# Fitting a minibinder to the helices of a hemerythrin-like protein

The surface this binder covers is mostly helical, a patch of hydrophobic side chains mixed with histidines and charged residues. It belongs to a hemerythrin-like domain-containing protein from Bacillota, and the 85-residue minibinder meets it with its first and fourth helices. All structures and binding effects here are computed predictions, not experimental measurements.

Target sequence: MYCYTHVNQFTCVFNELQLWTHISEDHPNFFKRVAKLSGINLPKPVIDNLTNIHMMFSKLHNDVMYLKRIVNSNPALYARNIANVRRLIDEFILHDKHALSFYPQLLRYGRGNAAWQELVKHIIDEQNFMLELFTNLRQQIR

Starting binder: RRRRRRRRRRMHLKIMLHFFRHFAKKNPDNPEFVRLFQAADNNGSLDDAEAMIAAIERTATTPESRSIARILRELLAEAREAERQ

Predicted structure:
Amino acid sequence: MYCYTHVNQFTCVFNELQLWTHISEDHPNFFKRVAKLSGINLPKPVIDNLTNIHMMFSKLHNDVMYLKRIVNSNPALYARNIANVRRLIDEFILHDKHALSFYPQLLRYGRGNAAWQELVKHIIDEQNFMLELFTNLRQQIR
Amino acid sequence: RRRRRRRRRRMHLKIMLHFFRHFAKKNPDNPEFVRLFQAADNNGSLDDAEAMIAAIERTATTPESRSIARILRELLAEAREAERQ
Repeated sequence: MYCYTHVNQFTCVFNELQLWTHISEDHPNFFKRVAKLSGINLPKPVIDNLTNIHMMFSKLHNDVMYLKRIVNSNPALYARNIANVRRLIDEFILHDKHALSFYPQLLRYGRGNAAWQELVKHIIDEQNFMLELFTNLRQQIR
Repeated sequence: RRRRRRRRRRMHLKIMLHFFRHFAKKNPDNPEFVRLFQAADNNGSLDDAEAMIAAIERTATTPESRSIARILRELLAEAREAERQ
């Protein structure tokens, strides 16, 4: 129940979308950096998938920031853009499910590396939290 | 240039904070870990991050914890290098 009042509903949703798209776009870069420092050789297809996940969330983050700027510039456009807000939430859920289908594979490459294991598990937990959050938000603004 | 340095410093600090939260959670009876994590998280400073890393290093008695401490020290060094540039 993150967006409580009618007056704050769109501001709250935009704040969550902005925060979590930014965090989610960073996670593939966290994996790449820690793997490099840890001497973990990630295969090219794995690196390519991490890059793709970064790009999906980065594009979504830019879309969120663009729509937020438009609505903040002219609050009368808020009601006209509820369908666009729904679409952005749906895209987040889709990208999050894709990331969650992939990230567990990362545990296989650094089995003896505690730093890697903890990073991967923590990021999976964060993406699961986000999936539940945006699923609930989507239901609130149906 | 300044914007790029800020992004790299933030990335390294974010990664370090992920690990710091883990250590604070695993050591709820160690108030120094909790305090140092909160300082690093609230202030966003590399000096506070270094203080937390030093505390982790002092308690690193297993090969696992030493490996994590080594990675944290490397992240800090890279963050400080990015800040100097």

Every mutation is in the binder. Each mutant is built on and compared with the baseline, the best design so far.

## 1. What does isoleucine in place of His22 do?

It is predicted to improve binding and joins the baseline. This first-helix position gives up a hydrogen bond to target Glu118 and rests against target His122, while binder His18 switches its hydrogen bond from target His122 to Glu126. Either rearrangement could supply the benefit.

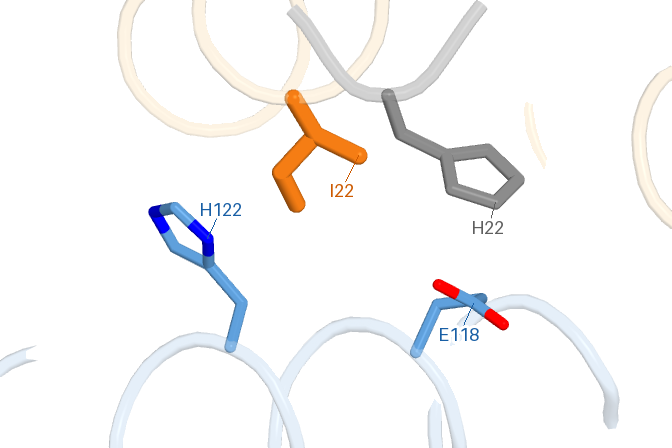
Isoleucine (orange) in place of binder His22 (gray), with target Glu118 and His122 in blue. In every panel, a dashed line is a polar contact in that particular model; the text counts only contacts that most of the models share.

## 2. How about threonine in place of Glu64?

Predicted binding is essentially unchanged, so the baseline stays. Both side chains touch target Ala114 from the fourth helix, and a new hydrogen bond from binder Ser67 to the backbone of target Ala115 brings no clear advantage.

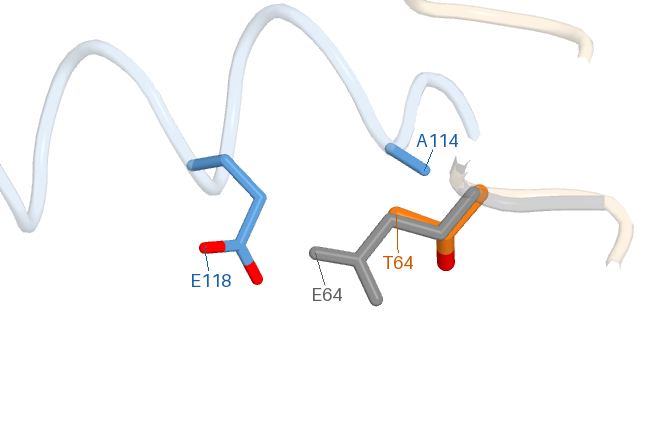
Threonine in place of Glu64, with target Ala114 and Glu118.

## 3. What happens with aspartate in place of Lys14 and methionine in place of Phe19?

The pair is predicted to impair binding severely. Lys14 forms a salt bridge with target Asp26 and a hydrogen bond with target His22; aspartate loses both and sets a negative charge beside Asp26. Methionine only grazes target Val34, abandoning the ring's contacts with target Ala115 and Leu119. Either first-helix change could be costly.

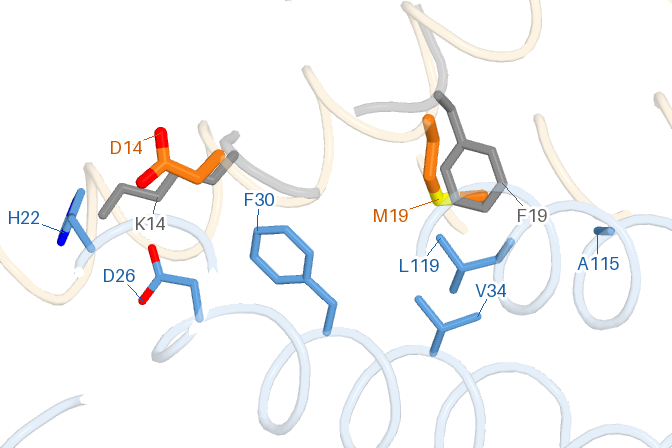
Aspartate in place of Lys14 and methionine in place of Phe19, with target His22, Asp26, Val34 and Leu119.

## 4. What comes of serine in place of Ile71?

It is predicted to destabilize the complex greatly. Isoleucine lies against target Leu37, Ser38 and Ala115, whereas the mutant has no reliable bound arrangement. A small polar side chain probably cannot fill this hydrophobic space beside the fourth helix.

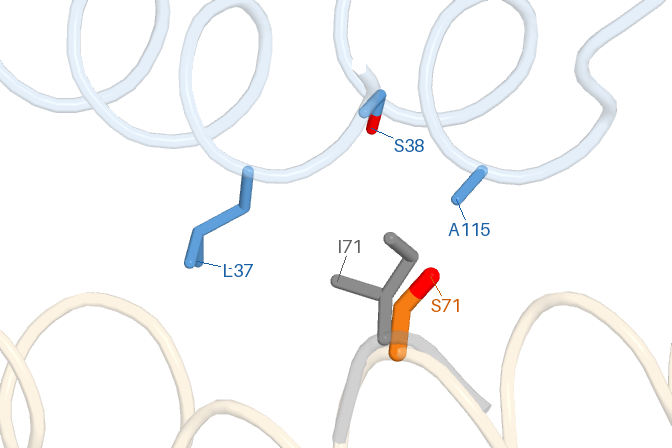
Serine in place of Ile71, with target Leu37, Ser38 and Ala115.

## 5. What about serine in place of Phe19 and isoleucine in place of Ser67?

Together they are predicted to diminish binding sharply, and the binder cannot be placed with confidence. Removing the ring may leave a hydrophobic gap, or isoleucine may crowd the spot where Ser67 skims target Asn113, Ala114 and Ala115.

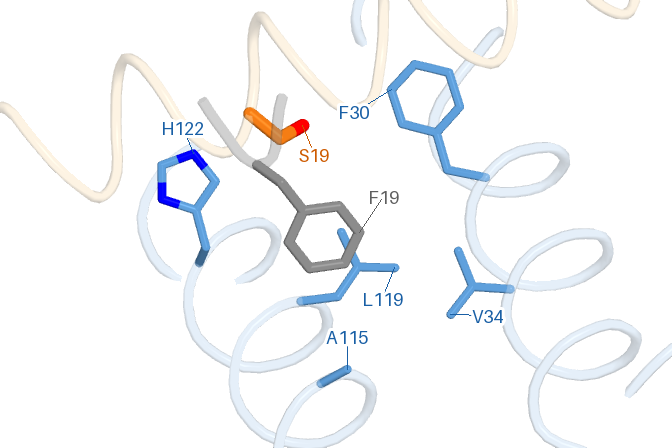
Serine in place of Phe19, overlaid on the earlier design's pose, with target Phe30, Val34, Ala115 and Leu119.

## 6. How does aspartate in place of Glu74 fare?

It is predicted to leave binding about the same and is not kept. Glutamate only brushes target Leu37, and the shorter aspartate makes no lasting contact, suggesting that this fourth-helix position is peripheral.

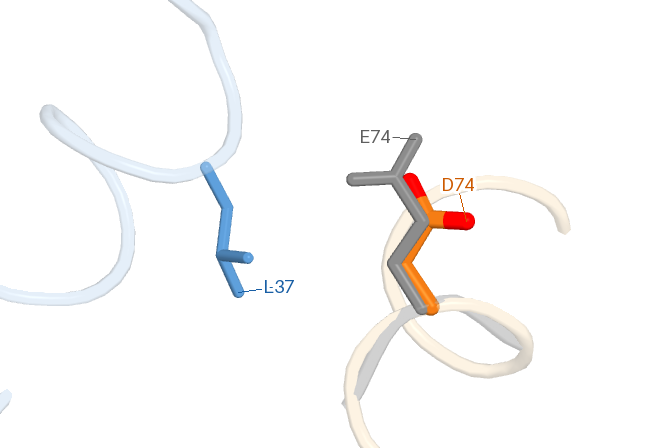
Aspartate in place of Glu74, with target Leu37.

## 7. What does phenylalanine in place of Lys14 do?

It is predicted to impair binding. The ring still touches target Phe30 but loses lysine's bonds to target His22 and Asp26. Lysine seems to suit this site because it offers both a hydrocarbon stem for packing and a charged tip for polar partners.

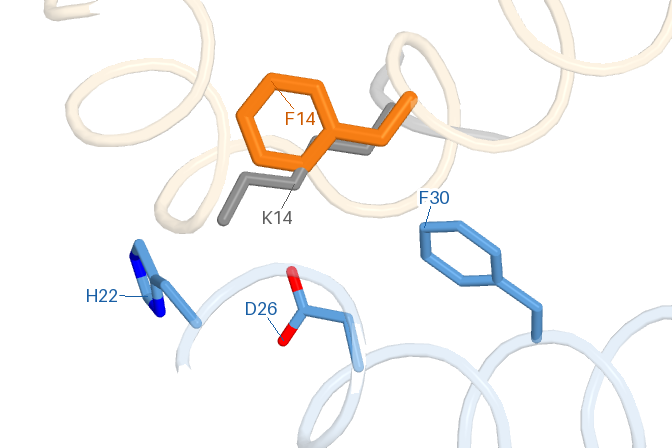
Phenylalanine in place of Lys14, with target His22, Asp26 and Phe30.

## 8. What happens with phenylalanine in place of His18 and leucine in place of Ile71?

The pair is predicted to boost binding greatly, and both enter the baseline. On the first helix, Phe18 gives up the hydrogen bond to target Glu126, keeps target Phe30 and His122, and adds Leu119 and Ile123. Leu71 trades target Ser38 for Val34 while retaining Leu37 and Ala115. Fuller hydrophobic packing is a plausible cause, though neither mutation can take sole credit.

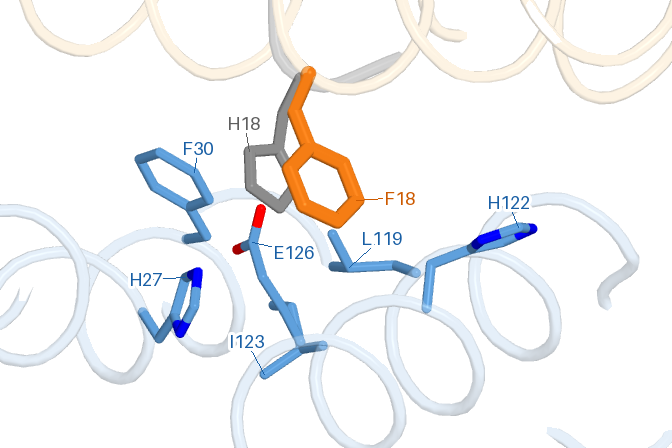
Phenylalanine in place of His18, with target Phe30, Leu119, His122, Ile123 and Glu126.

## 9. How about tyrosine in place of Ile15 and methionine in place of Phe19?

This mutant is predicted to destabilize the complex markedly. Tyrosine keeps target Phe30 and Arg33 but loses Val34, and methionine lets go of target Leu119. Binder Met11, His12 and Leu71 also shed contacts, suggesting that the new shapes disturb the wider fit.

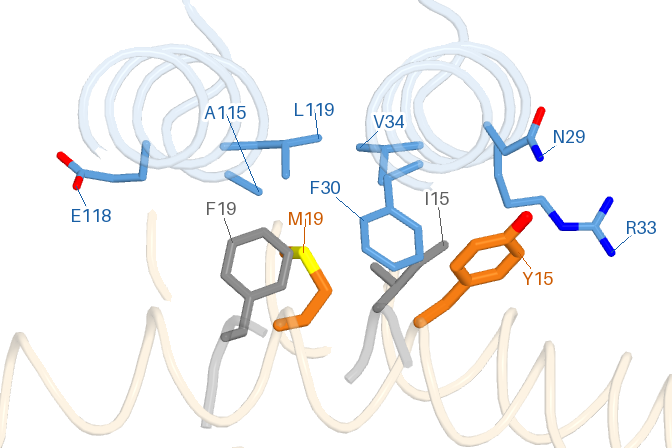
Tyrosine in place of Ile15 and methionine in place of Phe19, with target Phe30, Arg33, Val34 and Leu119.

## 10. What comes of asparagine in place of Ile22 and glutamine in place of Glu74?

Predicted binding holds steady, and neither is carried forward. Asparagine meets target His122 as isoleucine does, while glutamine adds a hydrogen bond to the backbone of target Leu37. Position 22 may not need a hydrophobic residue, although the two effects could cancel.

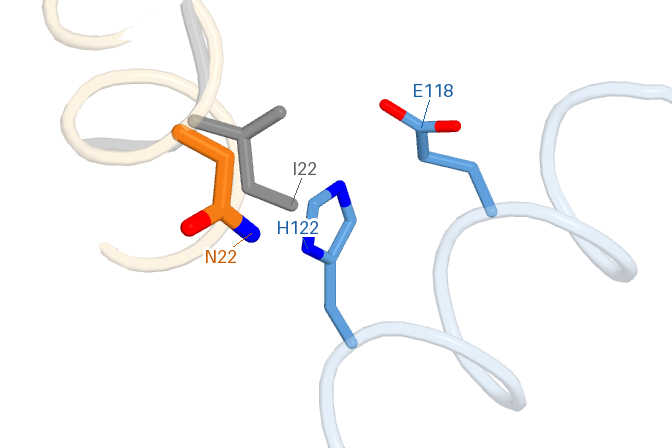
Asparagine in place of Ile22, with target Glu118 and His122.

## 11. What about tyrosine in place of Met11 and valine in place of Phe19?

They are predicted to diminish binding. Methionine lies along target Asn29 and Phe30, but tyrosine makes only glancing contact with target Arg33. Valine loses target Leu119, perhaps because it is too short. Either loss could matter.

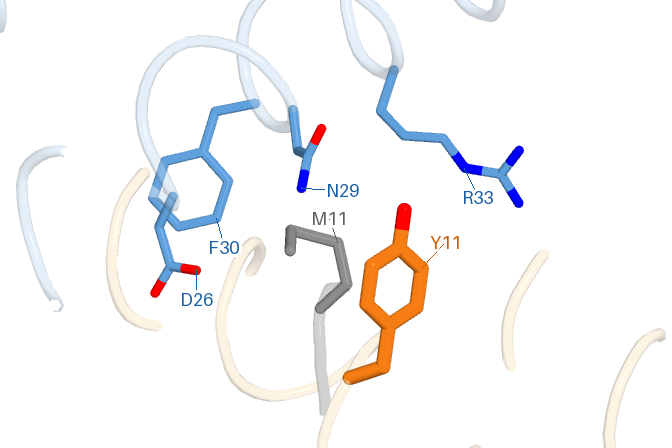
Tyrosine in place of Met11, with target Asn29, Phe30 and Arg33.

## 12. How do aspartate in place of Glu74 and tyrosine in place of Leu75 fare?

They are predicted to impair binding heavily. Tyrosine keeps leucine's contact with target Leu37, reaches Arg33 and Val34, and hydrogen-bonds to the Val34 backbone. Meanwhile, binder His12 and Ile15 lose their packing against Arg33 and Val34, respectively. Since Asp74 alone is neutral on an earlier baseline, the likelier cause is the large ring displacing the first helix.

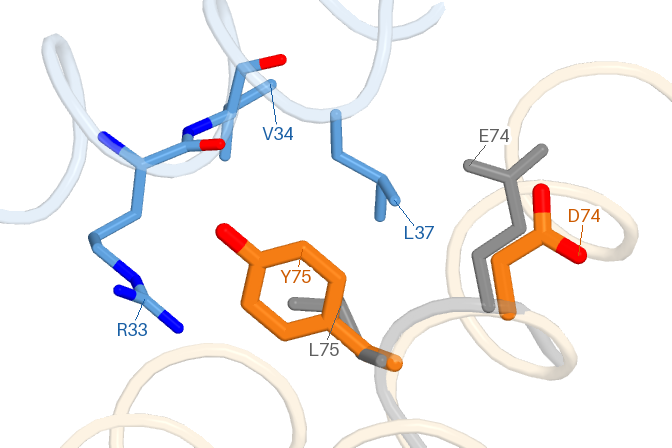
Tyrosine in place of Leu75 and aspartate in place of Glu74, with target Arg33, Val34 and Leu37.

## 13. What does proline in place of Ile22 do?

It is predicted to destabilize the complex. Contact with target His122 survives, but binder Lys26, a turn away, loses a salt bridge to target Glu118. Proline cannot donate a backbone hydrogen bond and may distort the helix.

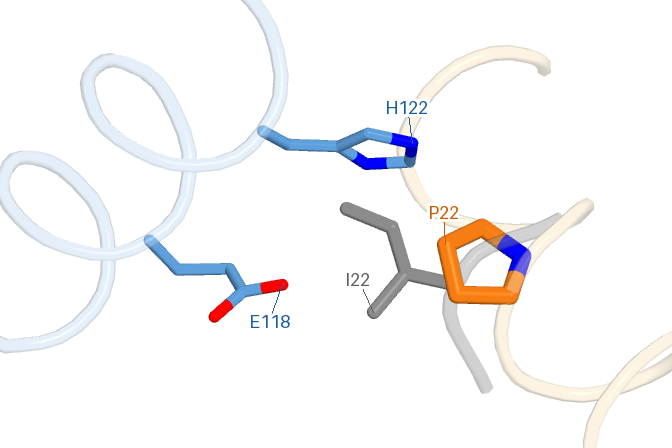
Proline in place of Ile22, with target Glu118 and His122.

## 14. What happens with glutamate in place of Ile15 and tyrosine in place of Glu78?

The pair is predicted to diminish binding drastically, leaving no trustworthy model of the complex. Glutamate would put a charge where isoleucine nestles against target Phe30 and Val34, and tyrosine cannot maintain the fourth helix's salt bridge to target Arg33. Both are plausible causes.

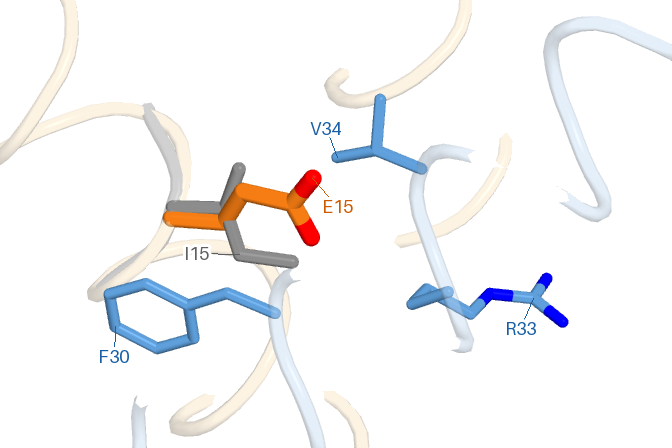
Glutamate in place of Ile15, overlaid on the earlier design's pose, with target Phe30, Arg33 and Val34.

## 15. How about leucine in place of Met11 and threonine in place of Glu64?

They are predicted to stabilize the complex, and both join the baseline. Leucine keeps target Asn29 and Phe30 and adds Arg33. Threonine keeps target Ala114 and adds Glu118, removing a negative charge near that acid. These gains apparently outweigh lost contacts at binder Lys26 and Leu71. Threonine's earlier neutral result points toward leucine, but that baseline differs.

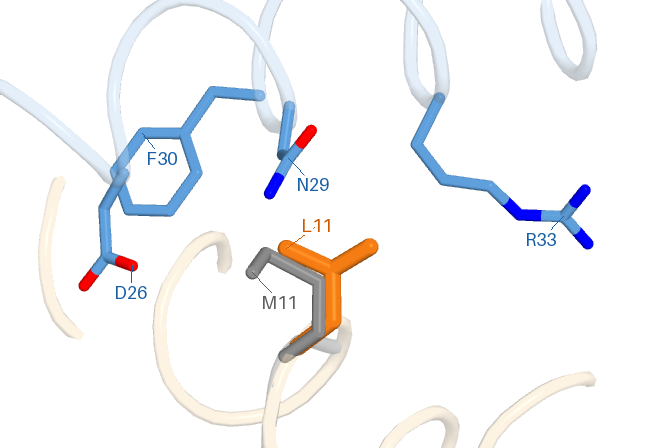
Leucine in place of Met11, with target Asn29, Phe30 and Arg33.

## 16. What comes of asparagine in place of His12 and valine in place of Ile68?

Predicted binding hardly shifts, so the baseline stands. Asparagine preserves the hydrogen bond to target Arg33 but not the packing, which binder Arg8 picks up. The smaller valine keeps target Ala115 and loses Glu118, seemingly at little cost.

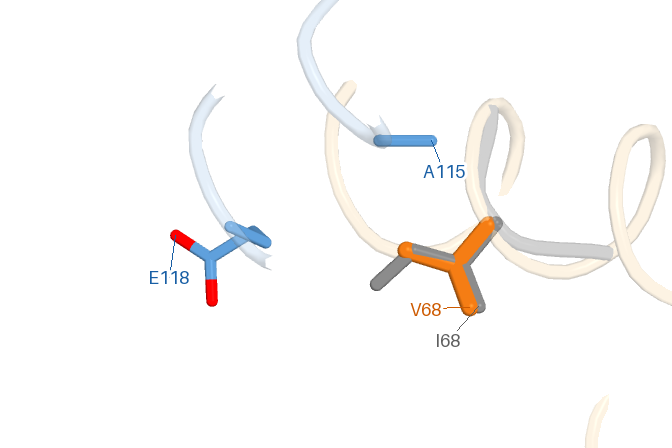
Valine in place of Ile68, with target Ala115 and Glu118.

## 17. What about asparagine in place of His12 and leucine in place of Phe37?

They are predicted to leave binding much as it is, and neither is adopted. Asparagine again hydrogen-bonds to target Arg33, with binder Arg8 packing alongside. Binder position 37, on the second helix, has no persistent target contact with either side chain.

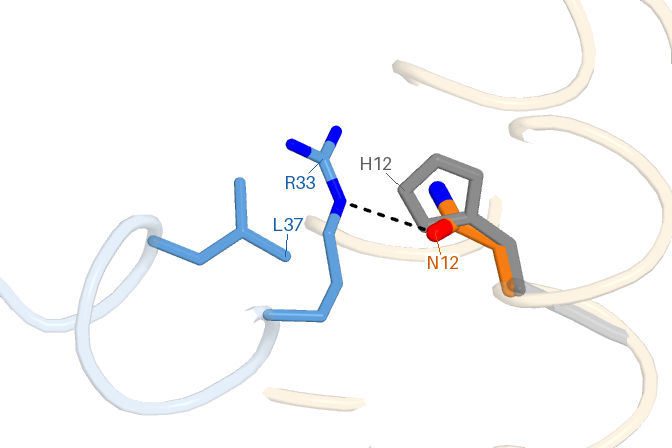
Asparagine in place of His12, with target Arg33 and Leu37.

## 18. How do proline in place of Lys14 and alanine in place of Lys26 fare?

They are predicted to impair binding severely. Proline touches target Phe30 but forfeits the bonds to target His22 and Asp26. It may also bend the helix, since binder Leu11 and His12 stop packing against target Arg33. Lys26 has only faint contacts to lose, making proline the stronger suspect.

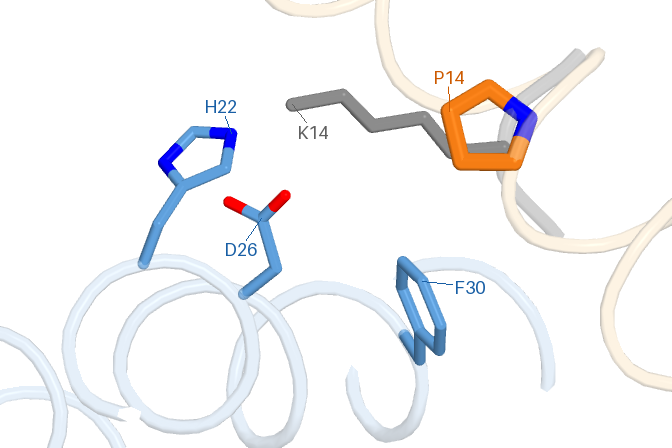
Proline in place of Lys14, with target His22, Asp26 and Phe30.

## What this target wants from a binder

The best design is mutant 15, predicted to bind far better than the start, with a confidently modelled interface. It carries Leu11, Phe18, Ile22, Thr64 and Leu71.

Final binder: RRRRRRRRRRLHLKIMLFFFRIFAKKNPDNPEFVRLFQAADNNGSLDDAEAMIAAIERTATTPTSRSIARLLRELLAEAREAERQ

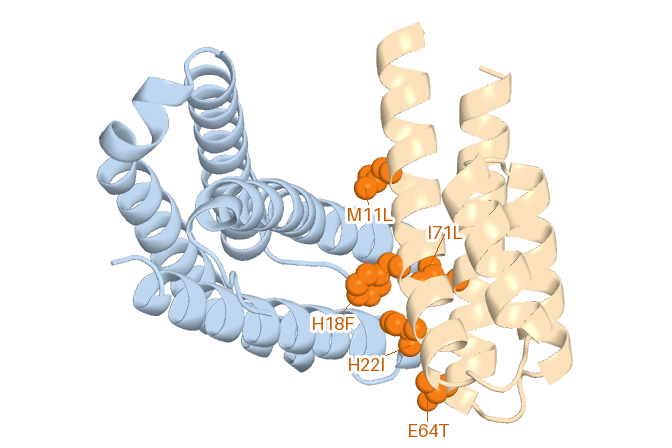
The final complex, with the target in pale blue, the binder in pale orange and side chains that differ from the start as orange spheres.

On the binder's first helix, the predictions favor a hydrophobic face: aliphatic residues at 11 and 15 against target Phe30 and its neighbors, and phenylalanines at 18 and 19 against target Leu119. They also favor lysine at 14, paired with target Asp26 and His22. Isoleucine is preferred to histidine at binder position 22, though asparagine appears tolerable there and at 12.

On the fourth helix, they favor leucines at 71 and 75, covering target Val34, Leu37 and Ala115, while binder Glu78 supplies an acidic partner for target Arg33. Binder positions 64, 68 and 74 appear to accept modest substitutions.

The predictions argue against proline in the first helix, a small polar residue at 71 and loss of the charge at 14. Less certainly, because the evidence comes from paired mutations, they also discourage replacing Phe19, burying a charge at 15 and fitting bulky tyrosines into this closely packed interface.